Designing a nanobody against AcrIIC3

AcrIIC3 is a small anti-CRISPR protein that inhibits Cas9. The site considered here consists mainly of a helix and a neighbouring loop.

Target sequence: MSMKEHTKISPDTRRKVRKRDKDCCILCGRPWYLECAHYISRAQGGMGIPENLVMLCRDCHFKYDNGGYREEFKKYIRDYLNSTYKNWDEKKLVYDKYSWVGGSDED

Starting nanobody: QVQLVESGGGLVQAGGSLRLSCAASGSISGVLRAGWYRQAPGKQRELVAAIFSRGTILYADSVKGRFTLSRDNAKNTVYLQMNSLKPEDTAVYYCNVRDSDLYWGQGTQVTVSS

Predicted complex (target, then binder):
């Protein structure tokens, strides 16, 4: 599968993330204008998996992607995801085209 | 099954201070997020401050430097110290805790007179 396919958010994944996040923005708690946001962006190879996704309202999502709040919000989202998943590893959220090779060591 | 009880609200003059408390009926250690939201009449509920599981604290821009959020896991309580209060801070303040579910308190009124 290509990077485009691995970074895409499937409808099933979107539903799982929305349910996990209780239909609310994980930062501000707003329940309206929700978007499913990549923690590590698609452009950087961030996969469309729940471990890399959070529900953000449109305003918080915009501030994360385009505003001066990116590094601040990154810390909050990382804390949230790291606390949500037992073995969360930020390094494993990026698509690696060589990870499918049989017998490869886990880094 | 967490119940949240807020206290510490009231009427205060501008420039004054209040300390809000949110007592939880169960353990709040390890919750994903705990904090305070507020809602003024005719406005949407907004985040005031939240502490995440690992201790990272998010403040709304309008309260940075004036409000301090803290957590006492031994007492299962979240505190909001509000200093330098302004009439714009007048609202009902709600405690919120997120673990596997999302819990809200019933709210406590804060009124700041000019």
């Amino acid at each position: 599968m290509s990077m485009k396919e691995h970074t895409k958010i499937s409808p099933d994944t979107r539903r799982k993330v929305r349910k996990r996040d209780k239909d609310c923005c994980i930062l501000c708690g707003r329940p309206w204008y929700l978007e499913c946001a990549h923690y590590i962006s698609r452009a950087q190879g961030g996969m469309g998996i729940p471990e890399n996704l959070v529900m953000l309202c449109r305003d918080c999502h915009f501030k994360y992607d385009n505003g001066g709040y990116r590094e601040e919000f990154k810390k909050y989202i990382r804390d949230y995801l790291n606390s949500t998943y037992k073995n969360w590893d930020e390094k494993k959220l990026v698509y690696d085209k060589y990870s499918w090779v049989g017998g490869s060591d886990e880094d | 099954q967490v119940q949240l009880v807020e206290s510490g609200g009231g009427l205060v003059q501008a420039g004054g201070s209040l300390r809000l408390s949110c007592a939880a009926s169960g353990s709040i250690s390890g919750v994903l997020r705990a904090g305070w939201y507020r809602q003024a009449p005719g406005k949407q509920r907004e985040l005031v401050a939240a502490i995440f599981s690992r201790g990272t604290i998010l403040y709304a821009d309008s309260v940075k430097g004036r409000f301090t959020l803290s957590r006492d896991n031994a007492k299962n309580t979240v505190y909001l110290q509000m200093n330098s209060l302004k009439p714009e801070d007048t609202a009902v303040y709600y405690c919120n805790v997120r673990d596997s579910d999302l819990y809200w308190g019933q709210g406590t009124q804060v009124t700041v007179s000019s």

The target's helix presents Glu72, Lys75, Tyr76, Asp79, Tyr80, Asn82 and Ser83, while its loop offers Lys22, Cys24, Ile26, Leu27 and Cys28. Numbering runs sequentially along each chain rather than following an antibody scheme, and every mutation is in the nanobody. All structures and binding outcomes here are computed, not measured.

1. Ile57 in CDR2 hydrogen-bonds through its backbone to the target's Tyr76. What does I57G do? Result: The variant ranks worse than the starting design, and its binding pose is uncertain. Although the bond does not use the side chain, glycine's flexibility may loosen the backbone that makes it.

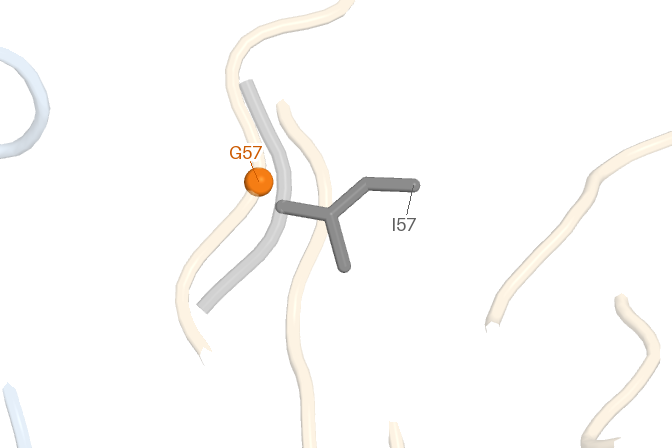
I57G, with no target residue near enough to draw; close-ups show the old side chain in gray, the new one in orange and target residues in blue. Only one of the repeated predictions is pictured each time, with dashes for its possible hydrogen bonds; some don't hold up in repeat predictions, and the text doesn't count them.

2. Asp101 in CDR3 forms a salt bridge with the target's Lys22. How does the longer acid of D101E compare? Result: Predicted affinity is about the same, so Asp101 stays. Glutamate makes the same salt bridge, which suggests that the flexible lysine accommodates either length.

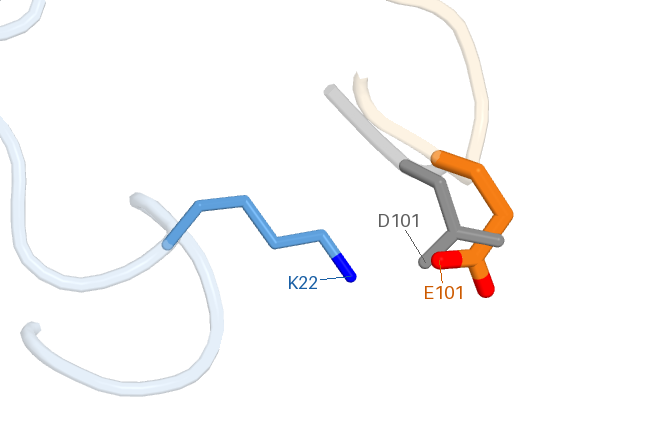
D101E beside the target's Lys22.

3. Phe52 in CDR2 rests against Tyr76, Asp79 and Tyr80 on the target's helix. What follows from F52V? Result: The mutation is expected to hurt. No reliable pose emerges, but valine is probably too small to cover the surface beneath the ring.

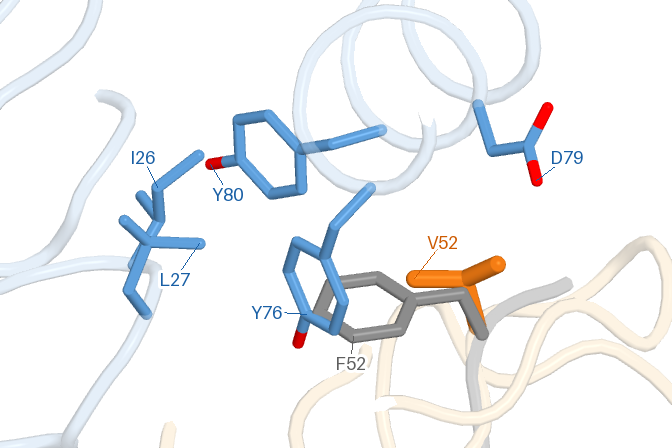
F52V with the target's Ile26, Leu27, Tyr76, Asp79 and Tyr80.

4. Leu58 in CDR2 lies against the target's Leu27 and Tyr76. How does L58D fare? Result: Predicted affinity is lower, and the variant cannot be placed with confidence. A likely cost is burying a charge against two largely nonpolar side chains, perhaps with repulsion from the target's nearby Glu72.

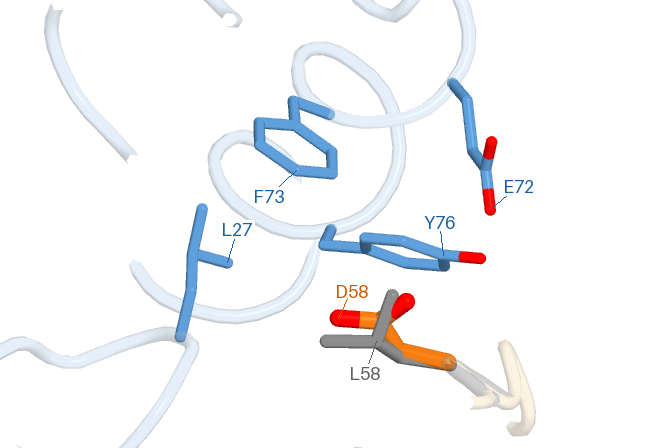
L58D laid onto the earlier design's pose, with the target's Leu27, Glu72, Phe73 and Tyr76.

5. Ser53 in CDR2 hydrogen-bonds to the target's Ser83. What happens when S53G removes the side chain? Result: The variant ranks far better and becomes the running best. The backbones of Gly53 and Gly55 now both bond to the target's Asp79. Elsewhere, the nanobody's Arg33 and Tyr37 gain hydrogen bonds to the target backbone at Leu27 and Cys28, respectively. Glycine may let CDR2 curl around the carboxylate, settling the rest of the interface as well.

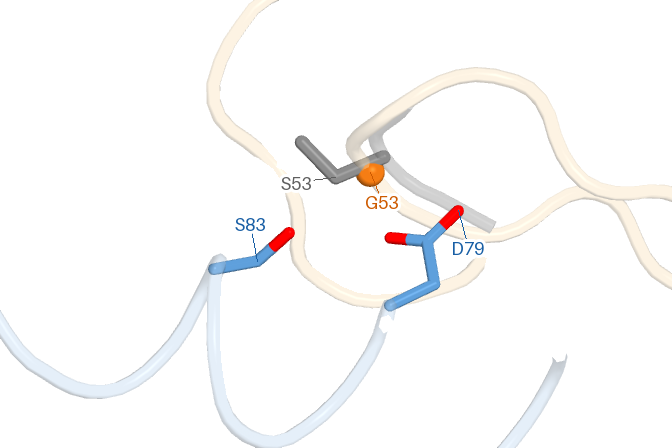
S53G with the target's Asp79 and Ser83.

6. In the running best, Phe52 still contacts the target's Tyr76, Asp79 and Tyr80. What is the effect of F52L? Result: Predicted affinity is far lower, with no dependable pose. Leucine and valine are both nonpolar and both lose ground, so the size and flat aromatic face of phenylalanine probably matter.

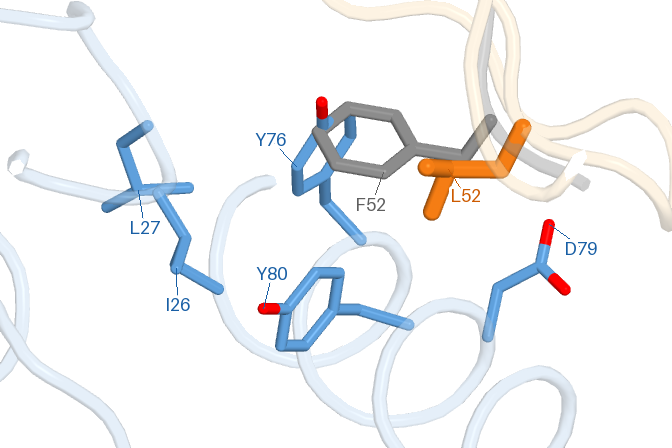
F52L with the target's Ile26, Leu27, Tyr76, Asp79 and Tyr80.

7. Arg54 in CDR2 lies along the target's Asp79 and Asn82. Its backbone bonds to that aspartate, and it also hydrogen-bonds to the asparagine's backbone and side chain. How does R54H rank? Result: It ranks far worse, and its placement is unresolved. The shorter, mostly neutral histidine probably cannot reproduce arginine's reach and multiple bonds.

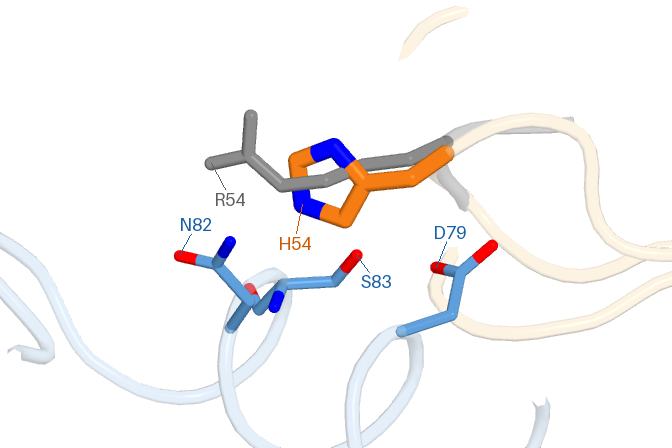
R54H laid onto the earlier design's pose, with the target's Asp79, Asn82 and Ser83.

8. Ile57 has a backbone hydrogen bond to the target's Tyr76. What does a small polar residue, I57S, do here? Result: This mutation is expected to hurt. Ser57 only grazes that tyrosine, and the bond is gone. Taken with I57G, this suggests that isoleucine's branched bulk helps hold the local backbone in position.

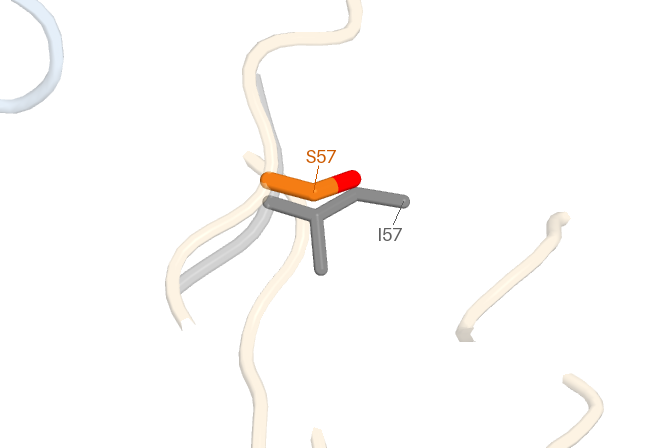
I57S, with no target residue near enough to draw.

9. Leu102 in CDR3 makes only glancing contact with the target's Cys24. How does its isomer, L102I, compare? Result: Predicted affinity is higher, and L102I joins S53G in the running best. Ile102 sits against the target's Lys22. Moving the branch closer to the backbone may improve the fit against the lysine's hydrocarbon stem.

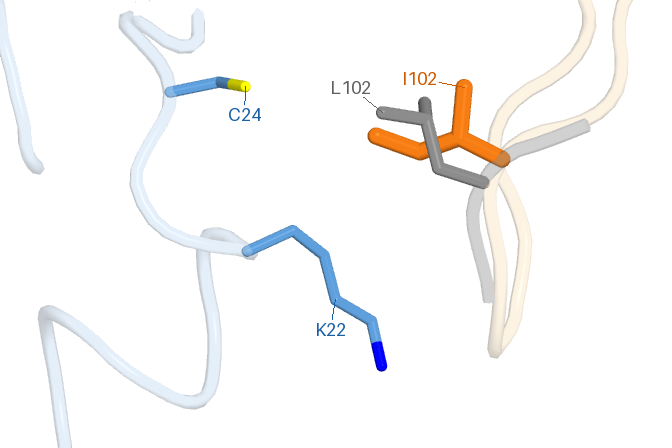
L102I with the target's Lys22 and Cys24.

10. Arg54 still touches and hydrogen-bonds to the target's Asp79 and Asn82. What happens when R54D reverses its charge? Result: The variant ranks far worse than the running best and has no trustworthy pose. Aspartate is probably too short to keep the bonds to the asparagine, and the target's Asp79 may also repel it.

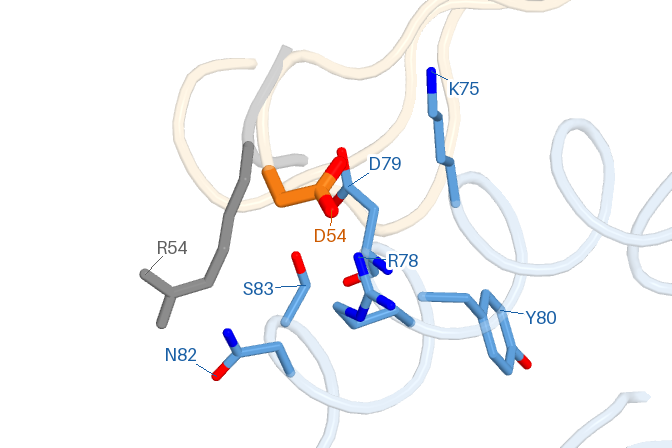
R54D laid onto the earlier design's pose, with target residues including Arg78, Asp79, Asn82 and Ser83.

11. Given those same contacts between Arg54 and the target's Asp79 and Asn82, how does the small, neutral side chain of R54S do? Result: Predicted affinity is far lower, and the binding geometry is unclear. Histidine, aspartate and serine all do badly, which points to the loss of arginine's long, positive, hydrogen-bonding side chain as the shared cause.

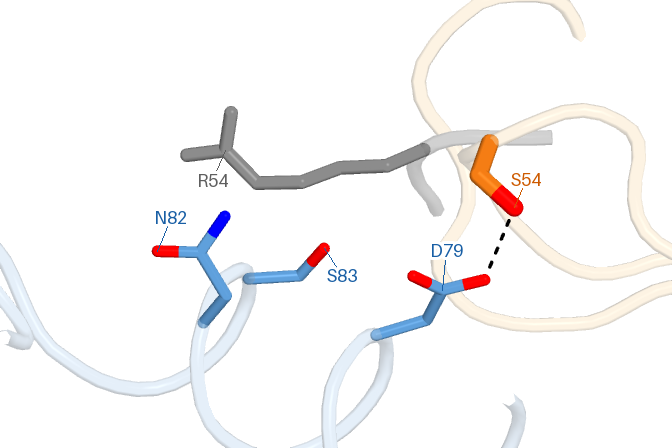
R54S with the target's Asp79, Asn82 and Ser83.

12. Arg98 in CDR3 hydrogen-bonds to the backbone of the target's Asp21. What does R98W do? Result: It is expected to help greatly, and the running best becomes S53G/R98W/L102I. Trp98 nestles against the target's Cys24, Ile26 and Tyr80, spanning loop and helix. Covering this largely nonpolar patch appears to outweigh losing both arginine's bond and a backbone bond from the nanobody's Ser100 to the target's Lys22.

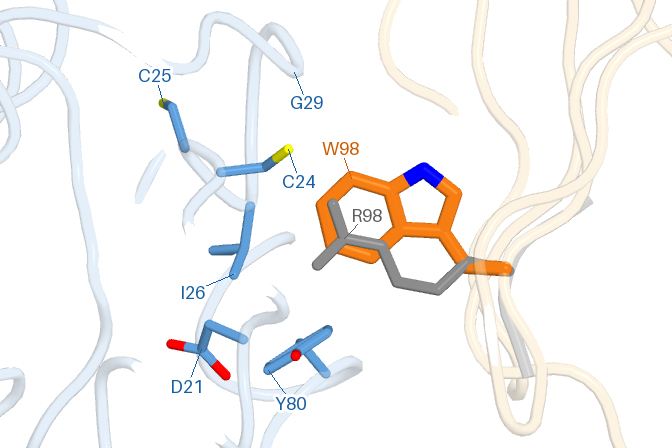
R98W with target residues including Asp21, Cys24, Ile26 and Tyr80.

13. Thr56 in CDR2 contacts the target's Lys75, Tyr76 and Asp79, bonding to the aspartate through both backbone and side chain. How does T56H fare? Result: It ranks far worse, with no well-defined pose. A histidine ring may be too bulky for this spot and unable to stand in for threonine's hydroxyl.

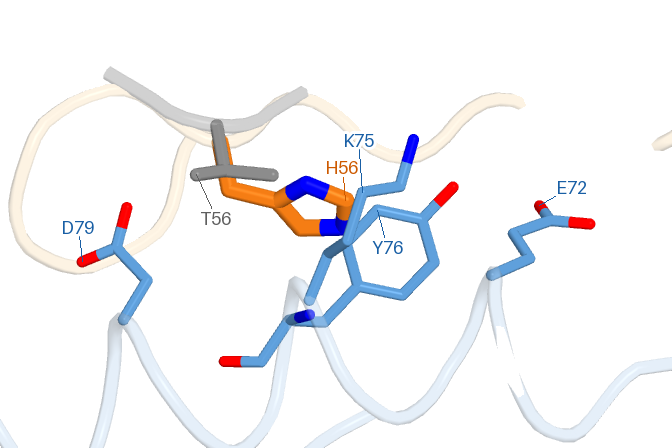
T56H laid onto the earlier design's pose, with the target's Glu72, Lys75, Tyr76 and Asp79.

14. Gly55 in CDR2 makes a backbone hydrogen bond to the target's Asp79. What happens when G55I adds a side chain? Result: Predicted affinity is far lower, and the complex cannot be modelled reliably. Isoleucine permits far fewer backbone angles than glycine, so it probably distorts the turn around the aspartate.

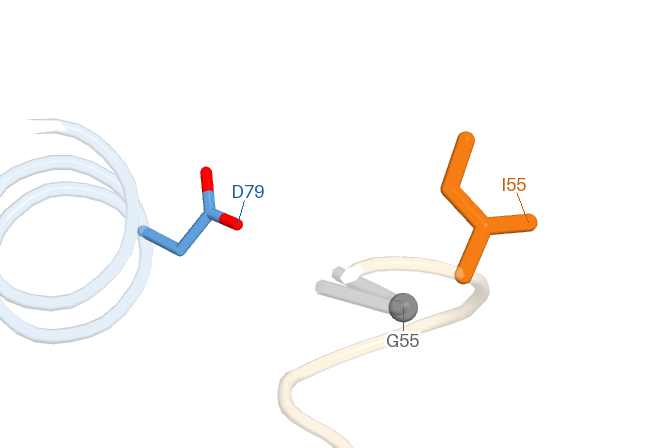
G55I beside the target's Asp79.

15. Arg33 in CDR1 hydrogen-bonds to the backbone of the target's Leu27. What is the effect of R33A? Result: The mutation is expected to hurt badly, and it leaves the pose in doubt. Alanine's methyl group cannot donate a hydrogen bond, so the nanobody likely loses an anchor on the target's loop.

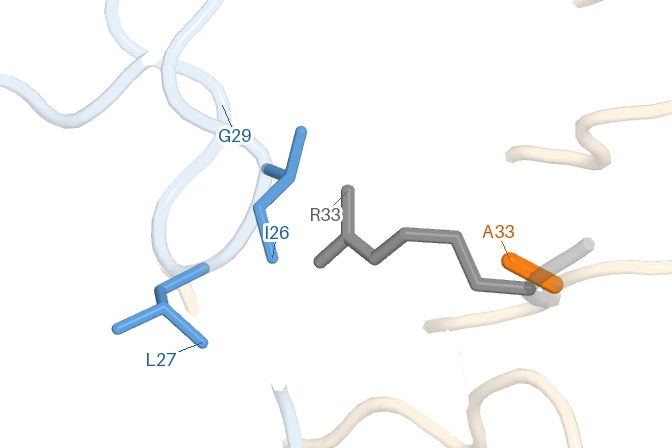
R33A laid onto the earlier design's pose, with the target's Ile26, Leu27 and Gly29.

16. Leu32 in CDR1 leans on the target's Tyr80 and Ser83. How does L32I compare? Result: The ranking is essentially unchanged, so Leu32 stays. Ile32 keeps the contact with the tyrosine but not the serine, suggesting that the latter contributes little.

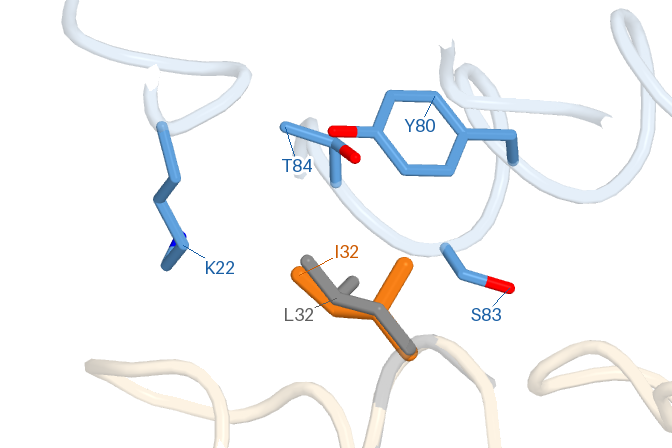
L32I with the target's Lys22, Tyr80, Ser83 and Thr84.

The best design overall is S53G/R98W/L102I. It ranks far better than the starting nanobody, and its interface is predicted with confidence.

Final sequence: QVQLVESGGGLVQAGGSLRLSCAASGSISGVLRAGWYRQAPGKQRELVAAIFGRGTILYADSVKGRFTLSRDNAKNTVYLQMNSLKPEDTAVYYCNVWDSDIYWGQGTQVTVSS

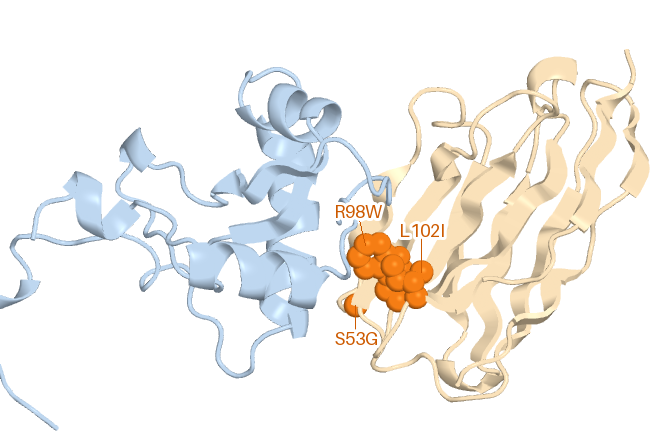
The whole final complex, with the target in pale blue, the nanobody in pale orange and the side chains that differ from the start as orange spheres.

On the target's helix, the predictions favor a CDR2 turn whose backbone, from Gly53 through Thr56, surrounds the target's Asp79 with hydrogen bonds. The preferred residues are glycine at 53 and 55, a long arginine at 54 reaching the target's Asn82, and a compact threonine at 56. Around this turn, the predictions favor aromatic Phe52 against the target's two tyrosines, nonpolar Leu58 against its Leu27 and Tyr76, and bulky Ile57, possibly as backbone support.

On the target's loop, they favor the nanobody's Arg33 as a hydrogen-bond donor to the backbone, a broad Trp98 ring over the target's Cys24, Ile26 and adjoining Tyr80, and Ile102 beside its Lys22 and Cys24. Nanobody positions 32 and 101 each tolerate the conservative mutation tried. The predictions argue against smaller aliphatic residues at 52, shorter side chains at 33, 54 or 57, added bulk at 55 or 56, and a negative charge at 58.